Tuning an antibody Fv against a DUF211 protein

The starting design was an antibody Fv set against a DUF211 domain-containing protein from Thermofilaceae, with both variable domains touching the target. Everything here about structures and binding comes from computation, and none of it was measured. Residues are numbered sequentially along each chain, without an antibody numbering scheme.

Target: MSARITRLLIDALKPRDVSVVEIARTLINLDSVARVEINVAEVDVKTETLKISLEGSHLDIREIEAALEKYATVIRSIDFVAAEK

Starting design: VH: DVQLQESGPSLVKPSQTLSLTCSVTGDSITSGRWSWIRKFPGNRLEYMGYVDYSGFTFYNPSLKSRISITRDTSKNQYYLDLNSVTTEDTATYYCANPFRAYWGQGTLVTVSA VL: DIVLTQSPATLSVTPGNSVSLSCRASQSVVILLHWYQQKSHESPRLLIKYADTLLSGIPSRFRGRGRGTRFRLSINSVETEDFGMYFCQQTLEQPRTFGGGTKLEIK

Heavy-chain R33 and light-chain R96 both formed salt bridges with target D31 and hydrogen-bonded to the nearby backbone. The heavy-chain CDR3 lay against target H58, while the light chain covered the target helix bearing R62, E63, A66, A67, E69 and K70. Each variant was compared with the parent, the best design up to that point.

Light-chain V30Y/R96L changed a valine resting on target A66 and E69, along with the arginine paired with target D31. Predicted binding was far weaker. The variant could not be placed reliably, so any explanation is tentative, but leucine cannot supply a salt bridge and tyrosine needs more room than valine.

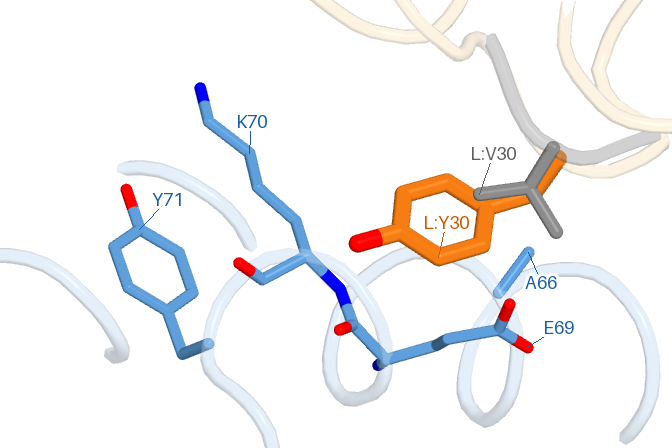
Light-chain V30Y, laid onto the parent's pose near target A66, E69, K70 and Y71, with the old side chain gray, the new one orange and target residues blue. Throughout, dashed lines are the polar contacts of just the one model drawn; a bond that most other predictions lack is treated as absent in the text.

Light-chain V30R/R96T altered the same contacts, putting an arginine by the helix and a threonine by target D31. The predicted effect was strongly negative. Again no dependable pose emerged. Both variants had removed the charge at light-chain 96, a plausible shared cause, though both also replaced V30.

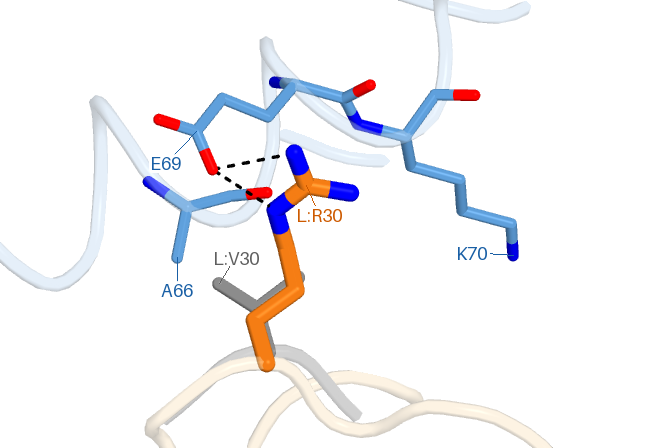
Light-chain V30R with target A66, E69 and K70.

Light-chain Y50V shrank a tyrosine that lay across target D60, R62 and E63. This variant was predicted to bind more weakly. Valine reached only R62, and a new salt bridge from light-chain D52 to that arginine did not make up the difference. The broad ring probably covered surface that a short side chain could not.

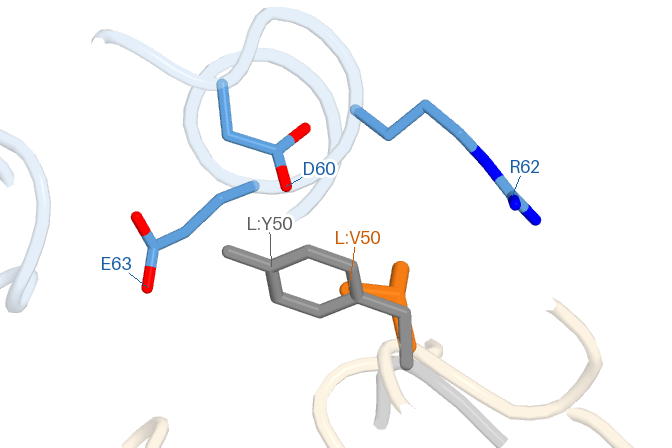
Light-chain Y50V with target D60, R62 and E63.

In light-chain T53D/R96H, the threonine being replaced hydrogen-bonded to target R62, and the arginine held target N29 and D31. The result was far inferior by the score. Aspartate made a salt bridge with R62, but histidine only grazed N29 and D31. Being shorter and mostly uncharged, it likely stood in poorly for arginine, although the two mutations were not separated.

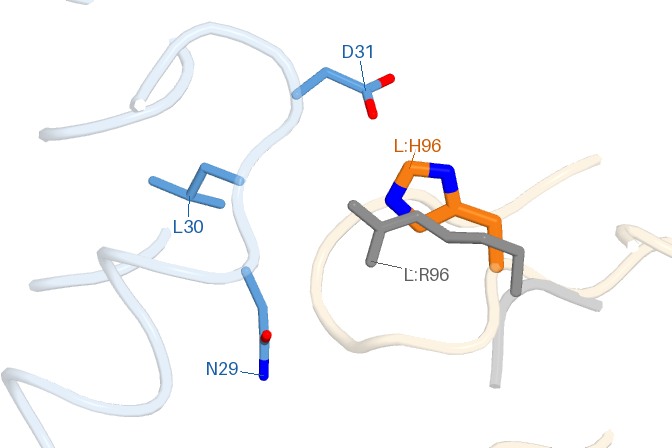
Light-chain R96H with target N29, L30 and D31.

Heavy-chain R33T/F99W replaced the other arginine at target D31 and a phenylalanine nestled against target D31, S32 and H58. Predicted binding was much weaker. The modelled complex was too uncertain to read. Losing a long, charged side chain or squeezing in a larger ring could each have been responsible.

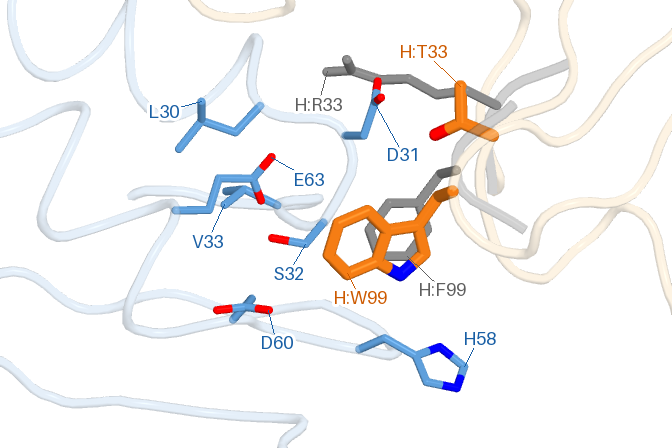
Heavy-chain R33T/F99W with target L30, D31, S32, V33, H58, D60 and E63.

Light-chain Q94R changed a glutamine that leaned on target N29. Predicted binding was essentially unchanged. Arginine kept the contact and added a hydrogen bond to N29, perhaps worth little where water competes for the same groups. The parent stayed as it was.

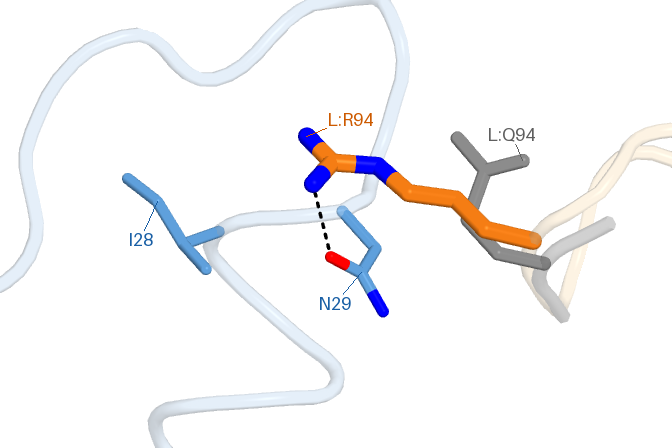
Light-chain Q94R with target I28 and N29.

Light-chain R96K exchanged one positive side chain for another at the position bonded to target D31 and the N29 backbone. The predicted effect was about neutral, and the mutation was not kept. Lysine retained the salt bridge without the backbone hydrogen bond, suggesting that charge and reach were what mattered here.

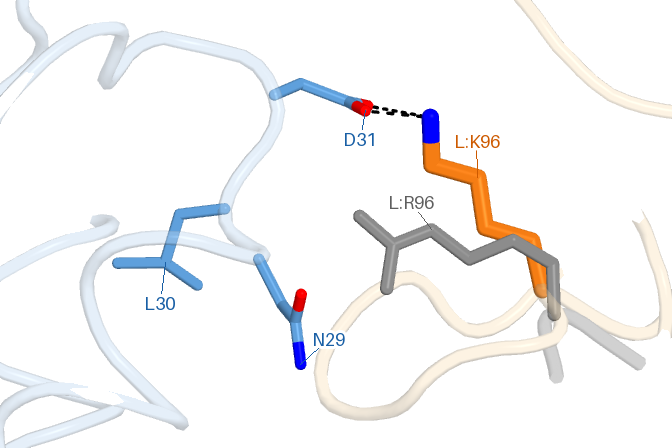
Light-chain R96K with target N29, L30 and D31.

Heavy-chain R33K was paired with light-chain Q94R. The original arginine bonded to target D31 and the backbone of I28 and N29, and the glutamine touched N29. The pair was predicted to bind more tightly and became the parent. Lysine gave up the salt bridge and hydrogen-bonded to the backbone of target I28, L30 and V33, while light-chain R94 lay against N29. Since Q94R alone had made little difference, lysine was the likelier contributor, its compact ammonium group perhaps fitting well among the loop's carbonyl oxygens.

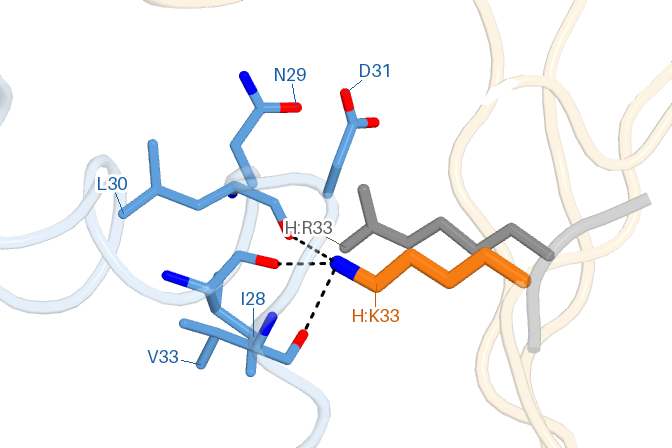
Heavy-chain R33K with target I28, N29, L30, D31 and V33.

Light-chain T91V/L92I changed a threonine at the fringe of target N29, L30 and D31, and a leucine touching target A67 and K70. It was far inferior by the score. Valine remained peripheral, and isoleucine contacted K70 but lost A67. New contacts to K70 from light-chain Q27 and V30 did not compensate. Isoleucine branches nearer the backbone and may have fitted the helix less well, though losing the threonine hydroxyl could also have mattered.

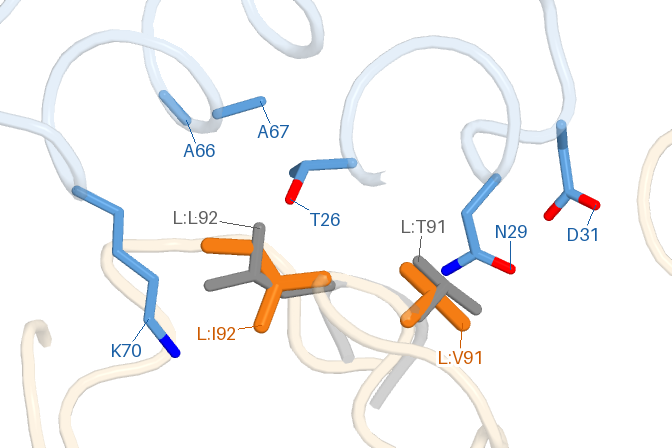
Light-chain T91V/L92I with target T26, N29, D31, A66, A67 and K70.

Light-chain Y50K/L92S put polar side chains in place of the ring over target D60, R62 and E63 and the leucine by target A67. The variant was predicted to bind far more weakly. Lysine formed a salt bridge with D60 and serine hydrogen-bonded to K70, but these links apparently could not replace the close packing that was lost.

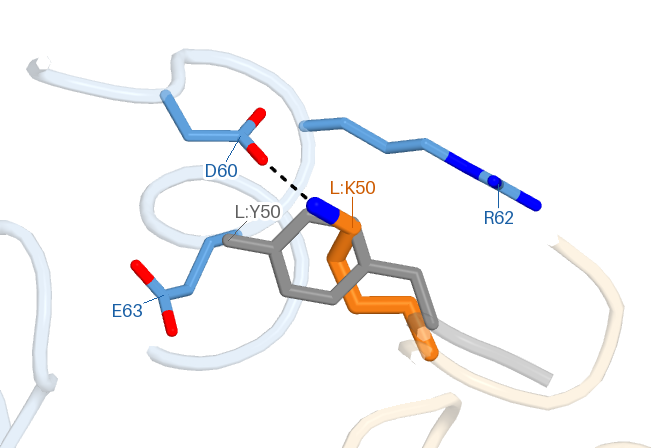
Light-chain Y50K with target D60, R62 and E63.

Heavy-chain Y53E swapped a tyrosine lying against target A34 for a glutamate. The predicted effect was positive, and this became the parent. Glutamate still touched A34, and light-chain E93 lost some packing against target K70. These contacts do not explain the gain.

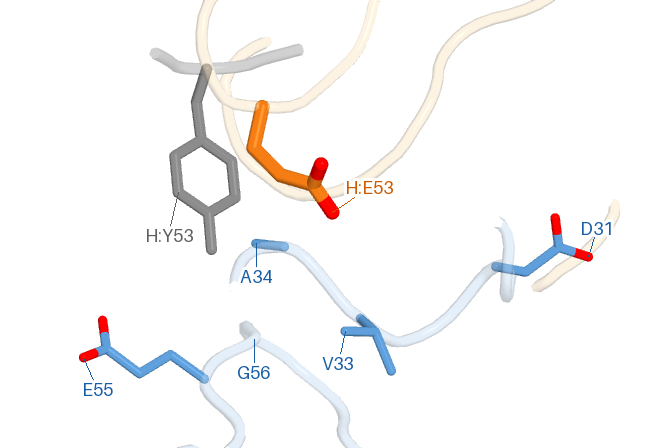
Heavy-chain Y53E with target D31, V33, A34, E55 and G56.

Heavy-chain K33R with light-chain L32I replaced the lysine bonded to the target L30 and V33 backbone and a leucine against target E63 and A66. Predicted binding was far weaker. Arginine bonded to the backbone of I28, N29, L30 and V33, but isoleucine kept only A66. Heavy-chain S31 and R100 also lost their hold on target S57 and H58, despite new light-chain contacts along the helix. The Fv may have shifted, and either mutation could have caused that.

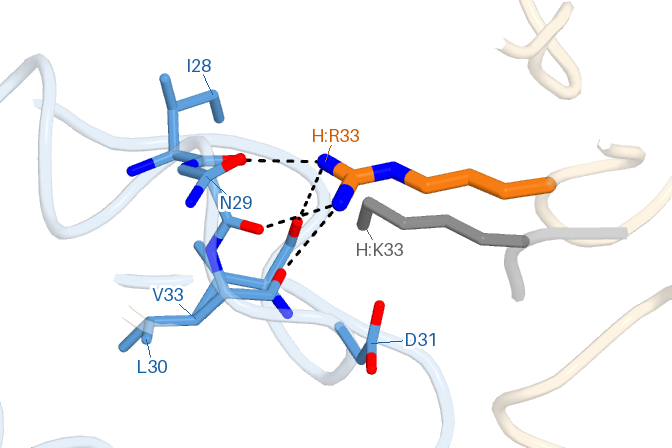
Heavy-chain K33R with target I28, N29, L30, D31 and V33.

Light-chain V30R/L92Y enlarged the valine over target A66 and E69 and the leucine over target A67. The predicted effect was heavily negative. Arginine made a salt bridge with E69, while tyrosine met K70 instead of A67, and heavy-chain hydrogen bonds to target S57 and H58 disappeared. Extra bulk against the helix may have disturbed the fit farther away.

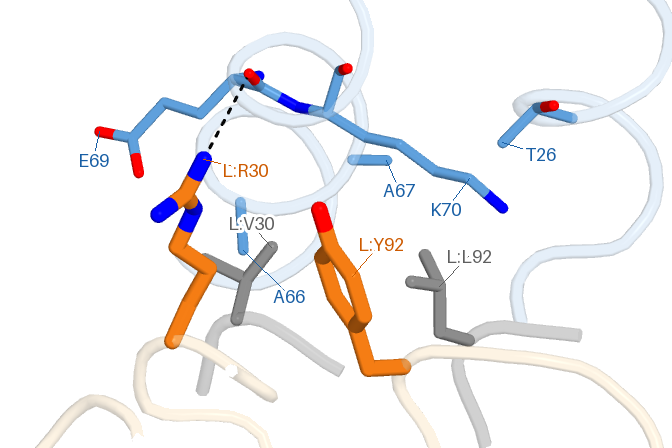
Light-chain V30R/L92Y with target T26, A66, A67, E69 and K70.

Light-chain R96N put a short amide where arginine had bonded to target D31 and the N29 backbone. It was predicted to bind more weakly. Asparagine scarcely reached D31, and heavy-chain K33 moved a backbone hydrogen bond from target L30 to D31. Set beside the tolerated lysine, this single mutation supported the need for a long, positive side chain at light-chain 96.

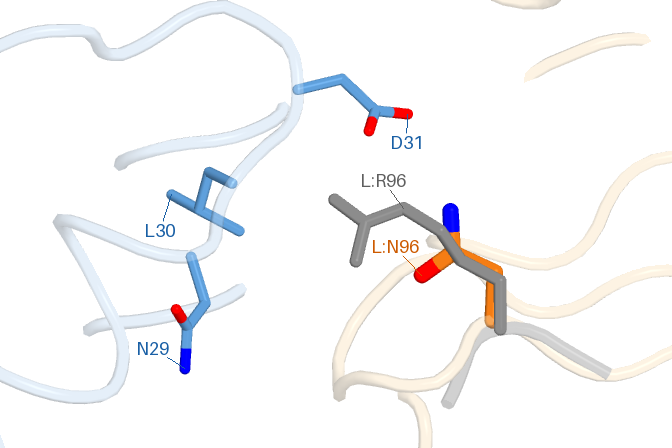
Light-chain R96N with target N29, L30 and D31.

Light-chain I31L/L92V altered an isoleucine that only brushed target R62 and A66, plus the leucine on target A67. The variant was inferior by the score. The new leucine settled against A66, but valine touched K70 in place of A67. Every replacement of light-chain L92 had lost A67, which suggests that contact mattered, although each came with a second mutation.

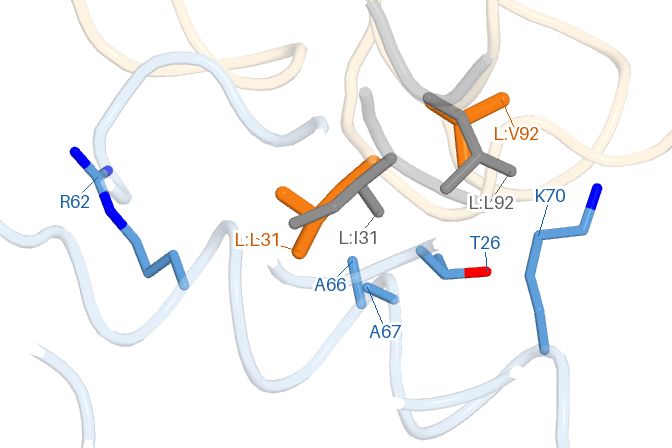
Light-chain I31L/L92V with target T26, R62, A66, A67 and K70.

Heavy-chain E53Y/F99H restored tyrosine beside target A34 and replaced the phenylalanine touching target D31, S32, H58 and D60. Predicted binding stayed about level, so the parent was retained. Tyrosine touched A34 and G56 and hydrogen-bonded to the S32 backbone. Histidine stayed against D31 and S32 and bonded to the H58 backbone. A polar ring seemed acceptable there, though opposing effects of the two mutations may have cancelled.

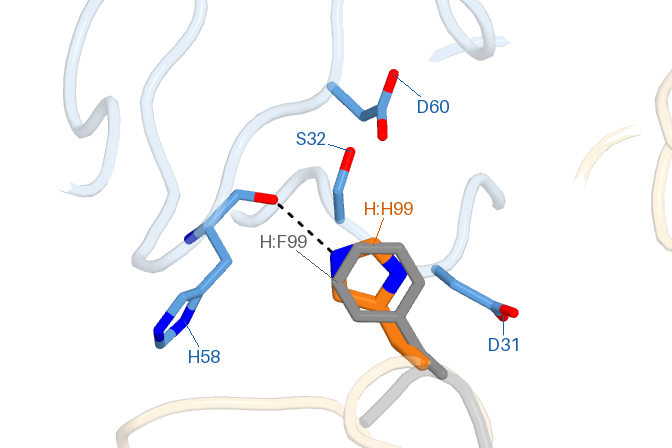
Heavy-chain F99H with target D31, S32, H58 and D60.

Heavy-chain S31R/G32D changed a serine hydrogen-bonded to target S57 and a glycine just within reach of it. Predicted binding was stronger, and both mutations were kept. Arginine lay against S57, despite coming close to the like charge of target R4, and aspartate hydrogen-bonded to target H58. Heavy-chain K33 gained a bond to the target D31 backbone, and light-chain D52 a salt bridge with target R62. A fuller grip on S57 and H58 plausibly helped, but neither mutation was tried alone.

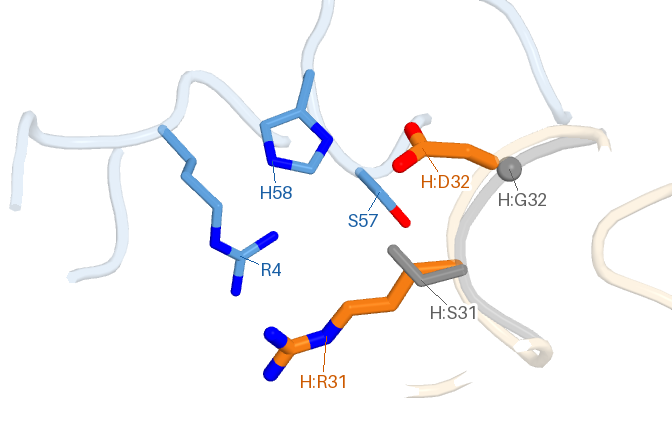
Heavy-chain S31R/G32D with target R4, S57 and H58.

That variant was the best overall, carrying heavy-chain S31R/G32D/R33K/Y53E and light-chain Q94R. Its interface was modelled with confidence, and it was predicted to bind far more tightly than the starting design.

Final design: VH: DVQLQESGPSLVKPSQTLSLTCSVTGDSITRDKWSWIRKFPGNRLEYMGYVDESGFTFYNPSLKSRISITRDTSKNQYYLDLNSVTTEDTATYYCANPFRAYWGQGTLVTVSA VL: DIVLTQSPATLSVTPGNSVSLSCRASQSVVILLHWYQQKSHESPRLLIKYADTLLSGIPSRFRGRGRGTRFRLSINSVETEDFGMYFCQQTLERPRTFGGGTKLEIK

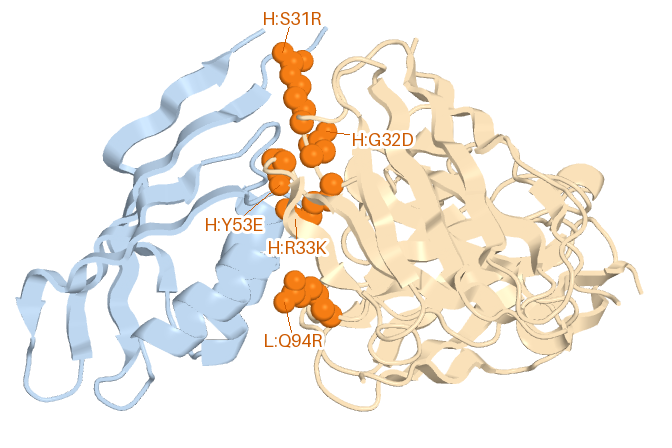
The final complex, with the target pale blue, the binder pale orange and side chains that differ from the start shown as orange spheres.

At the target loop around D31, the predictions favor two long, positive side chains with different jobs: lysine at heavy-chain 33 to bond with the backbone, and arginine or lysine at light-chain 96 to pair with the carboxylate. Around target S57 and H58 they favor heavy-chain R31 and D32 together, alongside R100 and a modest ring at heavy-chain 99. Glutamate was preferred at heavy-chain 53, for unclear reasons.

Along the target helix, the predictions favor a broad ring at light-chain 50 and the original aliphatic residues, light-chain V30, L32 and L92, over target A66 and A67, though the evidence for those three comes from paired mutations. They argue against a short, uncharged residue at light-chain 96, against adding bulk or changing branching over the helix, and against trading well-fitted packing for a new salt bridge or hydrogen bond.